Student: The target is a DnaA N-terminal domain-containing protein from Bacteroidota.

Target sequence: MTALTVWNNCLSFVKDNIQLQAYKTWFEPIIPIKLQDNILSVQVPSKFFYEWLEEHYVKLLKVALTKELGKDAKLVYIIKMENNYGK

Starting nanobody: QVQLVESGGGPVEAGGSLRLSCAASGRTDGIFLMAWFRQAPGKEREFLSVLIWVLGLISIADSVKGRFTMSRDPAKITVYLQMNGLKPEDTAVYYCAAQTSGGHVLVEEPSSYDDWGQGTQVTVSS

Tutor: Every structure and every verdict on binding here is computed rather than measured.

Student: Numbering each chain sequentially, the first trial is V54K in the binder's CDR2, where valine rests against target I39. What happens?

Tutor: It is expected to enhance affinity and becomes the current lead. Lysine keeps the I39 contact, probably through its hydrocarbon stem. Elsewhere, binder L106 gains contact with target I78, while binder V105 loses a backbone hydrogen bond to target L75. These shifts don't clearly explain the gain.

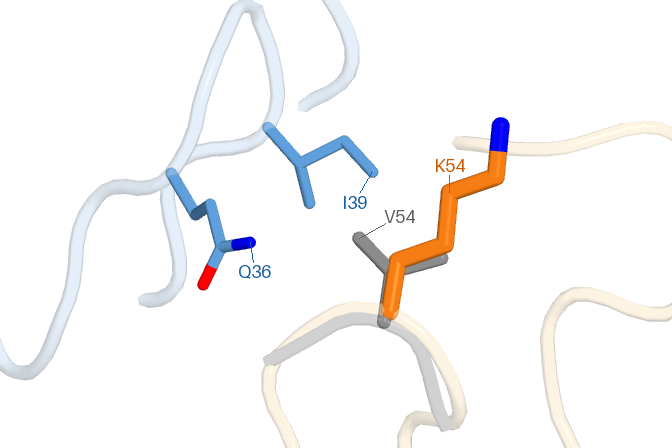
Binder V54K beside target Q36 and I39, with the old side chain gray, the new one orange and target residues blue. These views use one predicted model apiece and draw its polar contacts as dashes; only those that persist from model to model count as bonds in the text.

Student: In CDR3, H104 hydrogen-bonds to target E54 and touches K62 and L75. What about H104F?

Tutor: That ranks worse. Phenylalanine meets target V58, L61, K62, L65 and L75, but cannot hydrogen-bond to E54. The added hydrophobic contact apparently fails to repay that loss.

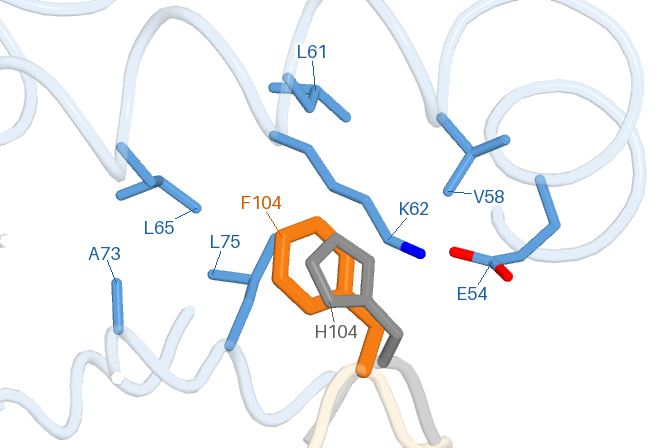
H104F among target E54, V58, L61, K62, L65 and L75.

Student: Next is H104N/V105E/L106V. Besides H104's contacts, V105 pairs with the backbone of target Y77, and L106 lies against target K47, Y50, Y77, I78 and I79.

Tutor: The variant ranks far worse, with no reliable placement on the target. Changing this whole stretch may disrupt the loop's pairing with the target strand, but no single substitution can be blamed.

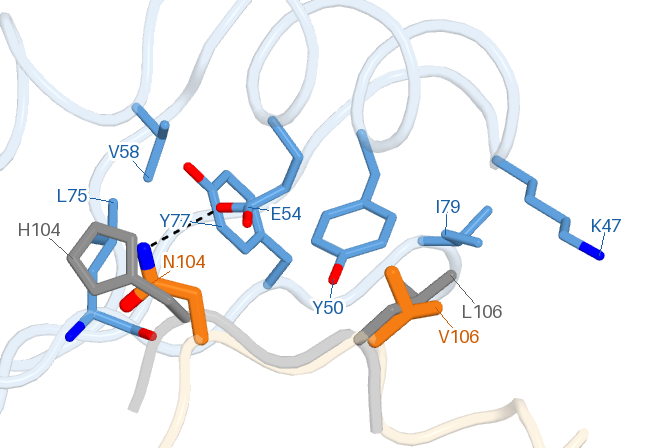
H104N and L106V near target Y50, E54, L75, Y77 and I79.

Student: CDR3's E108 touches target I78 and I79 and hydrogen-bonds to the I79 backbone. How does E108I fare?

Tutor: It is expected to reduce affinity sharply. Isoleucine still touches I79, but the I78 contact and the hydrogen bond are gone. Despite the hydrophobic neighbors, this position seems to need a side chain that accepts a hydrogen bond.

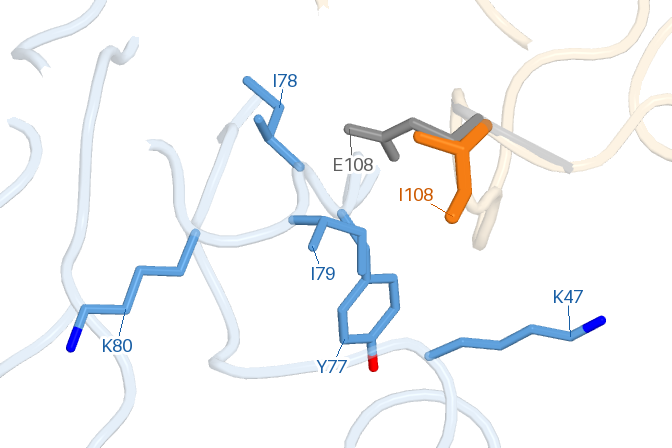
E108I beside target I78, I79 and K80.

Student: And E108V, a smaller replacement for the same glutamate?

Tutor: Again, far worse than the current lead. Valine likewise keeps only the I79 contact, so excess bulk is unlikely to have been isoleucine's problem.

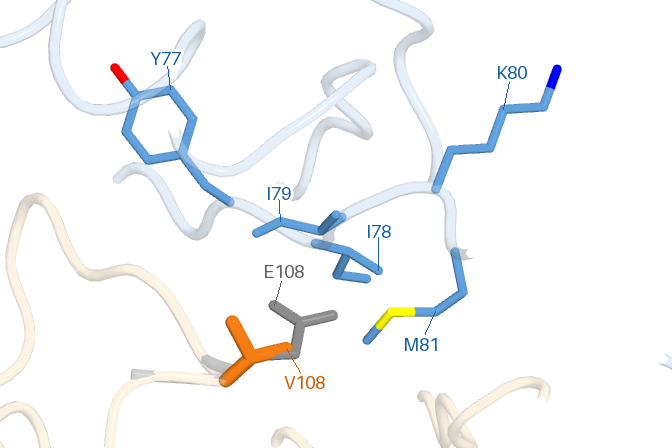
E108V beside target I78, I79 and M81.

Student: In CDR2, L57 sits against target I33 and M81. What does L57Q do?

Tutor: The ranking is essentially unchanged, and leucine stays. Glutamine instead touches target K34 and hydrogen-bonds to S41, apparently trading hydrophobic contact for a polar interaction of similar worth.

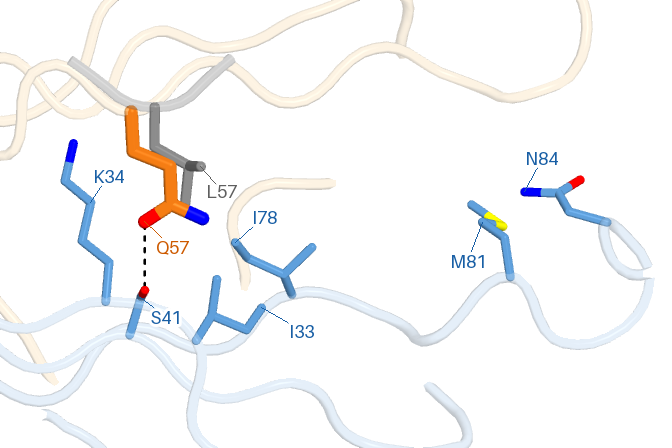
L57Q near target I33, K34, S41 and M81.

Student: What if E108M puts a long, flexible side chain where glutamate meets target I78 and I79?

Tutor: Predicted affinity falls steeply. Methionine reaches target I79 and M81, yet it too lacks the hydrogen bond. Length evidently cannot stand in for the carboxylate, which can accept a bond from a backbone NH.

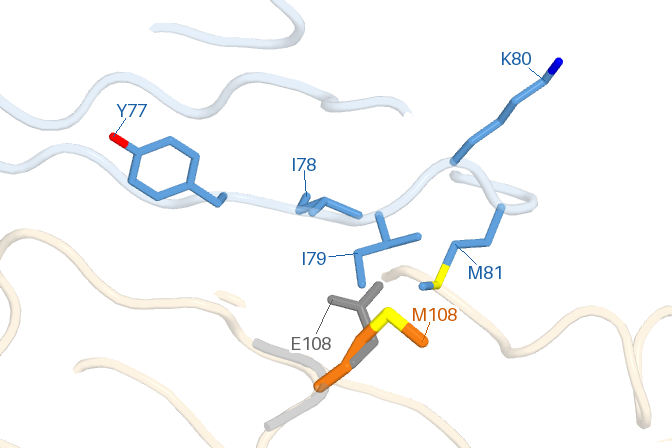
E108M near target I78, I79 and M81.

Student: L106I swaps in an isomer where leucine touches target K47, Y50, Y77, I78 and I79. What follows?

Tutor: It ranks far worse. Isoleucine retains Y50, Y77 and I79 but no longer reaches K47 or I78. The cause may be shape more than those particular contacts: branching next to the backbone could fit less well against the tyrosines.

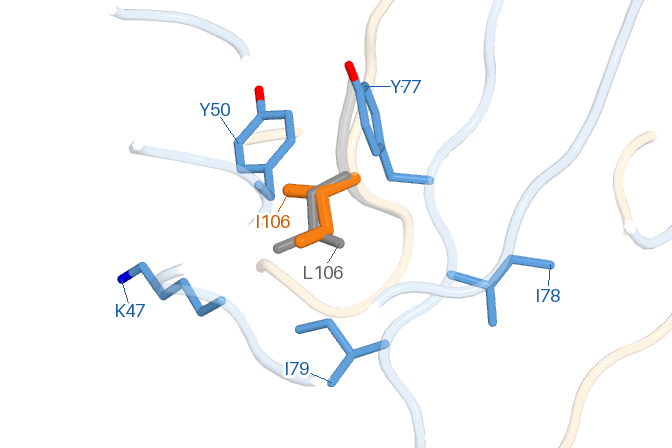
L106I among target K47, Y50, Y77, I78 and I79.

Student: I58 in CDR2 has no consistent contact with the target. How does I58V compare?

Tutor: A large reduction in affinity is expected. Valine only grazes target N84, while binder L106 and E109 lose some contact with target I78 and K47, respectively. That hardly explains so large a drop; isoleucine may support the nanobody's own structure.

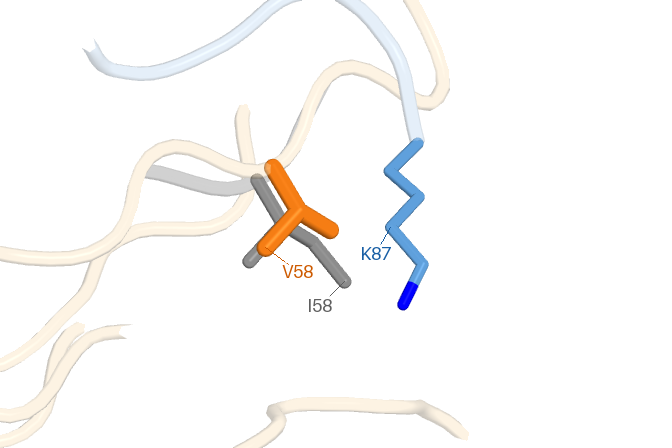
I58V with target K87.

Student: Now V105P, where valine's backbone hydrogen-bonds to target Y77.

Tutor: This ranks far worse, and the binder's position becomes uncertain. Proline has no backbone NH to donate and restricts the chain's shape, so it probably breaks the pairing between CDR3 and the target strand.

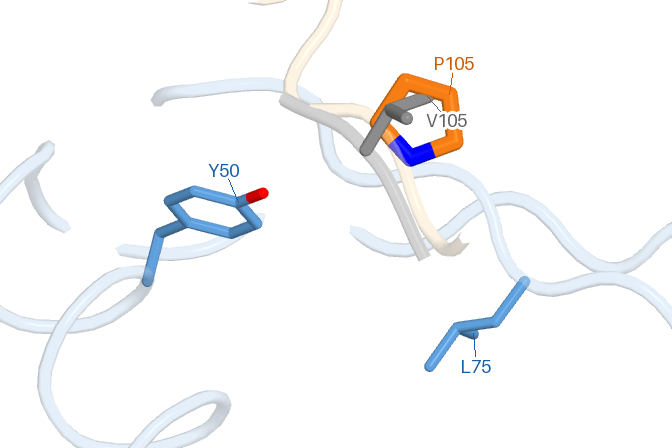
V105P near target Y50 and L75.

Student: Consider F32R/L57I/L106I. F32, in CDR1, contacts target I39, K74 and V76; L57 meets I33 and M81; and L106 lies against Y50, Y77 and their neighbors.

Tutor: The combination is expected to reduce affinity greatly, and no trustworthy complex emerges. L106I was damaging alone and could account for this, leaving the other substitutions unjudged.

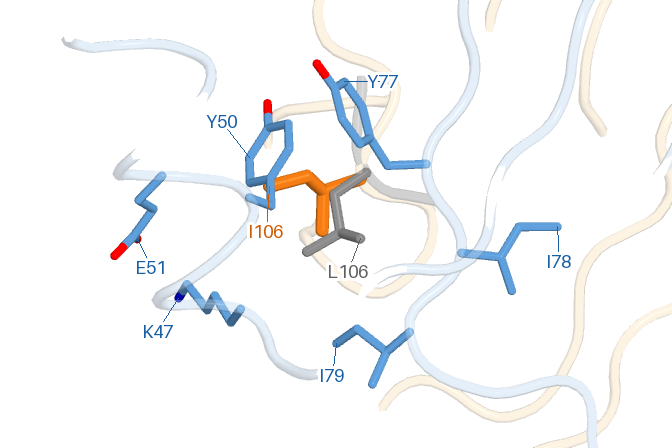
L106I, with the variant laid onto the earlier design's pose, near target K47, Y50, Y77 and I79.

Student: What about D29S/T100S/G103S? D29 in CDR1 and T100 in CDR3 make no lasting target contact, and G103 just brushes target K74 and L75.

Tutor: This ranks better, and all three substitutions enter the current lead. S29 stays out of contact, S100 grazes target K74, and S103 takes over H104's backbone hydrogen bond to target L75. Binder G102 gains a hydrogen bond to target K74, K54 a salt bridge to target D37, and L55 a contact with target L35. Binder L106 loses target I78, so that contact looks dispensable. The loops may settle more favorably, though the credit cannot be divided.

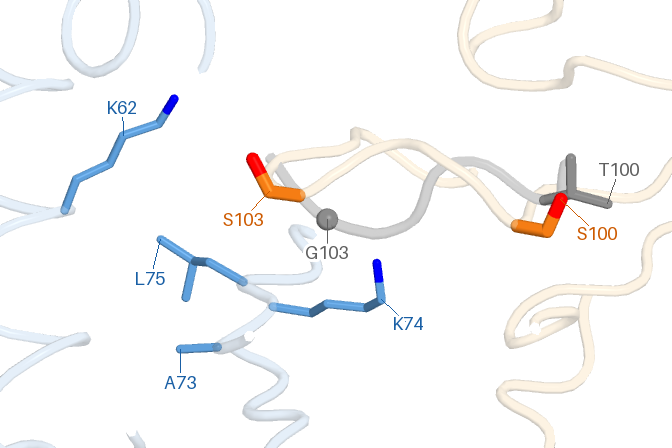
G103S and T100S near target K62, A73, K74 and L75.

Student: Then comes I58H/S59E/H104V. In this lead, I58 skims target E82, S59 hydrogen-bonds to the target's K80 backbone, and H104 still bonds to E54.

Tutor: It ranks far worse, without a dependable binding arrangement. Valine cannot make the E54 hydrogen bond, and position 58 has already proved sensitive. Either could contribute, as could S59E.

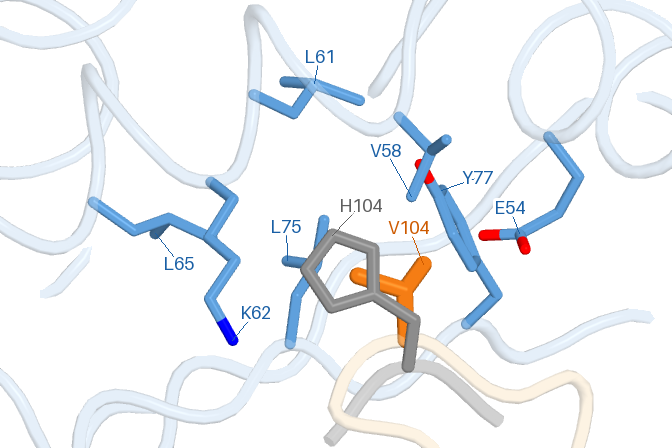
H104V near target E54, V58, K62 and L75.

Student: F32D/S101E/S103E adds acidic residues. F32 touches target I39, K74 and V76, S101 lightly meets K74, and S103 pairs with the L75 backbone. Does the ranking move?

Tutor: Hardly, so the current lead stands. D32 forms a salt bridge with target K74 and keeps I39 but loses V76. E103 bridges to target K62 and preserves its backbone bond, while E101 only brushes K74. The charge pairs may just offset the lost packing and the cost of shedding water.

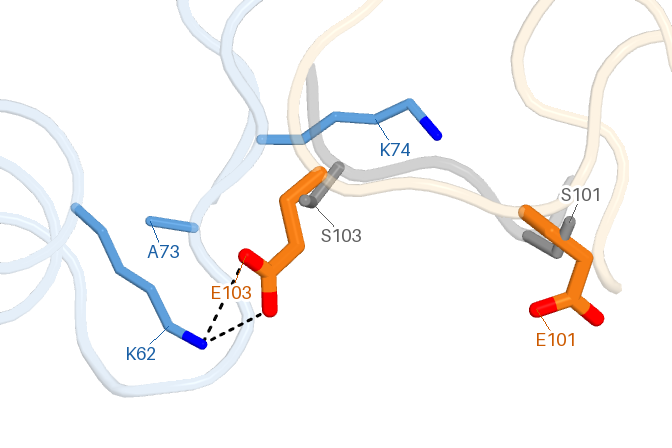
S103E and S101E near target K62, A73 and K74.

Student: And F32L alone, at that same spot against target I39, K74 and V76?

Tutor: It is expected to enhance affinity, and becomes the current lead. Leucine keeps I39 and V76 while releasing K74, and binder K54's salt bridge to target D37 disappears. A smaller hydrophobic side chain may fit this patch more comfortably, though the contacts alone don't explain the gain.

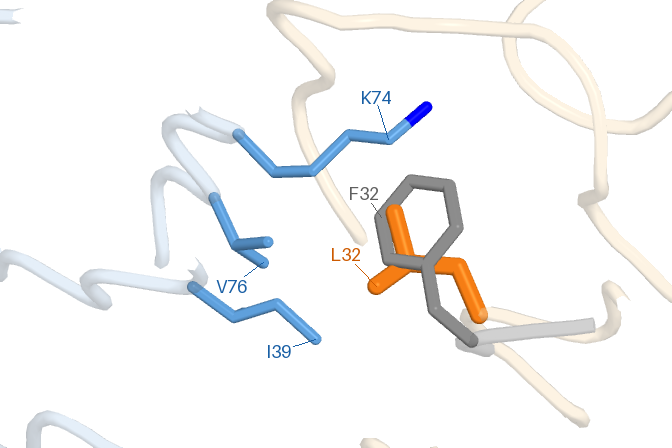
F32L beside target I39, K74 and V76.

Student: How about L57H/L106S/E108D? L57 touches target I33, L106 meets Y50, Y77 and I79, and E108 bonds to the I79 backbone.

Tutor: That ranks far worse, and the prediction cannot place the binder with confidence. Serine gives up leucine's hydrophobic bulk, and aspartate may be too short for glutamate's hydrogen bond. Both are plausible causes, but neither is isolated.

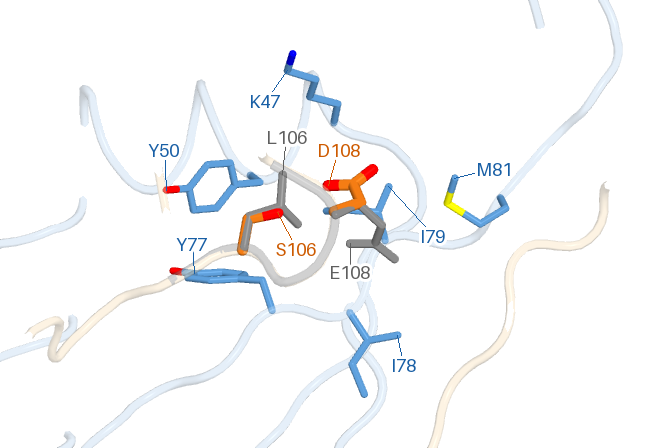
L106S and E108D near target Y50, Y77, I78 and I79.

Student: What does S103T do, where serine's backbone pairs with target L75?

Tutor: Expected affinity stays about level, so serine is retained. Threonine keeps the bond, while binder L32 and L57 pick up target K74 and M81, respectively. A bond made through the backbone probably leaves latitude for the side chain.

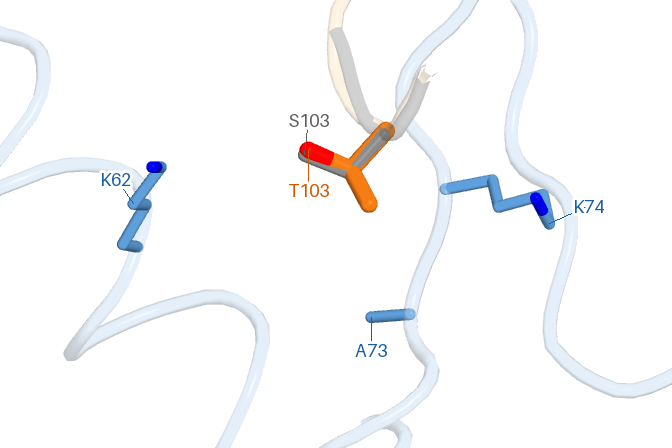
S103T near target K62, A73 and K74.

Student: Which design is best overall?

Tutor: The one carrying D29S/F32L/V54K/T100S/G103S. It ranks far better than the start, and its interface is predicted with confidence.

Final nanobody: QVQLVESGGGPVEAGGSLRLSCAASGRTSGILLMAWFRQAPGKEREFLSVLIWKLGLISIADSVKGRFTMSRDPAKITVYLQMNGLKPEDTAVYYCAAQSSGSHVLVEEPSSYDDWGQGTQVTVSS

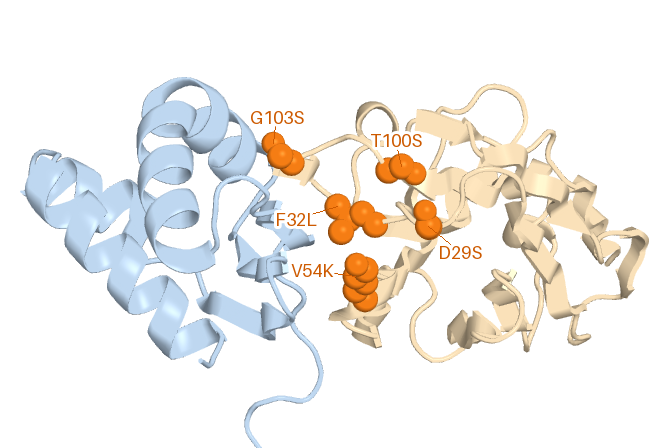
The whole final complex, with the target pale blue, the binder pale orange and side chains that differ from the start as orange spheres.

Student: So what does this target want from a binder?

Tutor: The predictions favor a CDR3 that runs along the target strand, with the backbones of binder S103, V105 and V107 bonding to target L75 and Y77. Along that loop, they favor histidine at 104 for target E54, leucine at 106 against target Y50, Y77 and I79, and glutamate at 108 for the target's I79 backbone. Binder E109 adds a salt bridge to target K47, though it was never varied.

Around target I39, they favor leucine at binder position 32, which also touches V76, and lysine at 54, with L55 alongside. Binder positions 57 and 103 tolerate some variety.

They disfavor proline at 105, isoleucine at 106, valine at 58, and hydrophobic replacements for the hydrogen-bonding side chains at 104 and 108. Extra salt bridges bring no clear predicted benefit in the combination tried, and even a conservative substitution can carry a large predicted cost.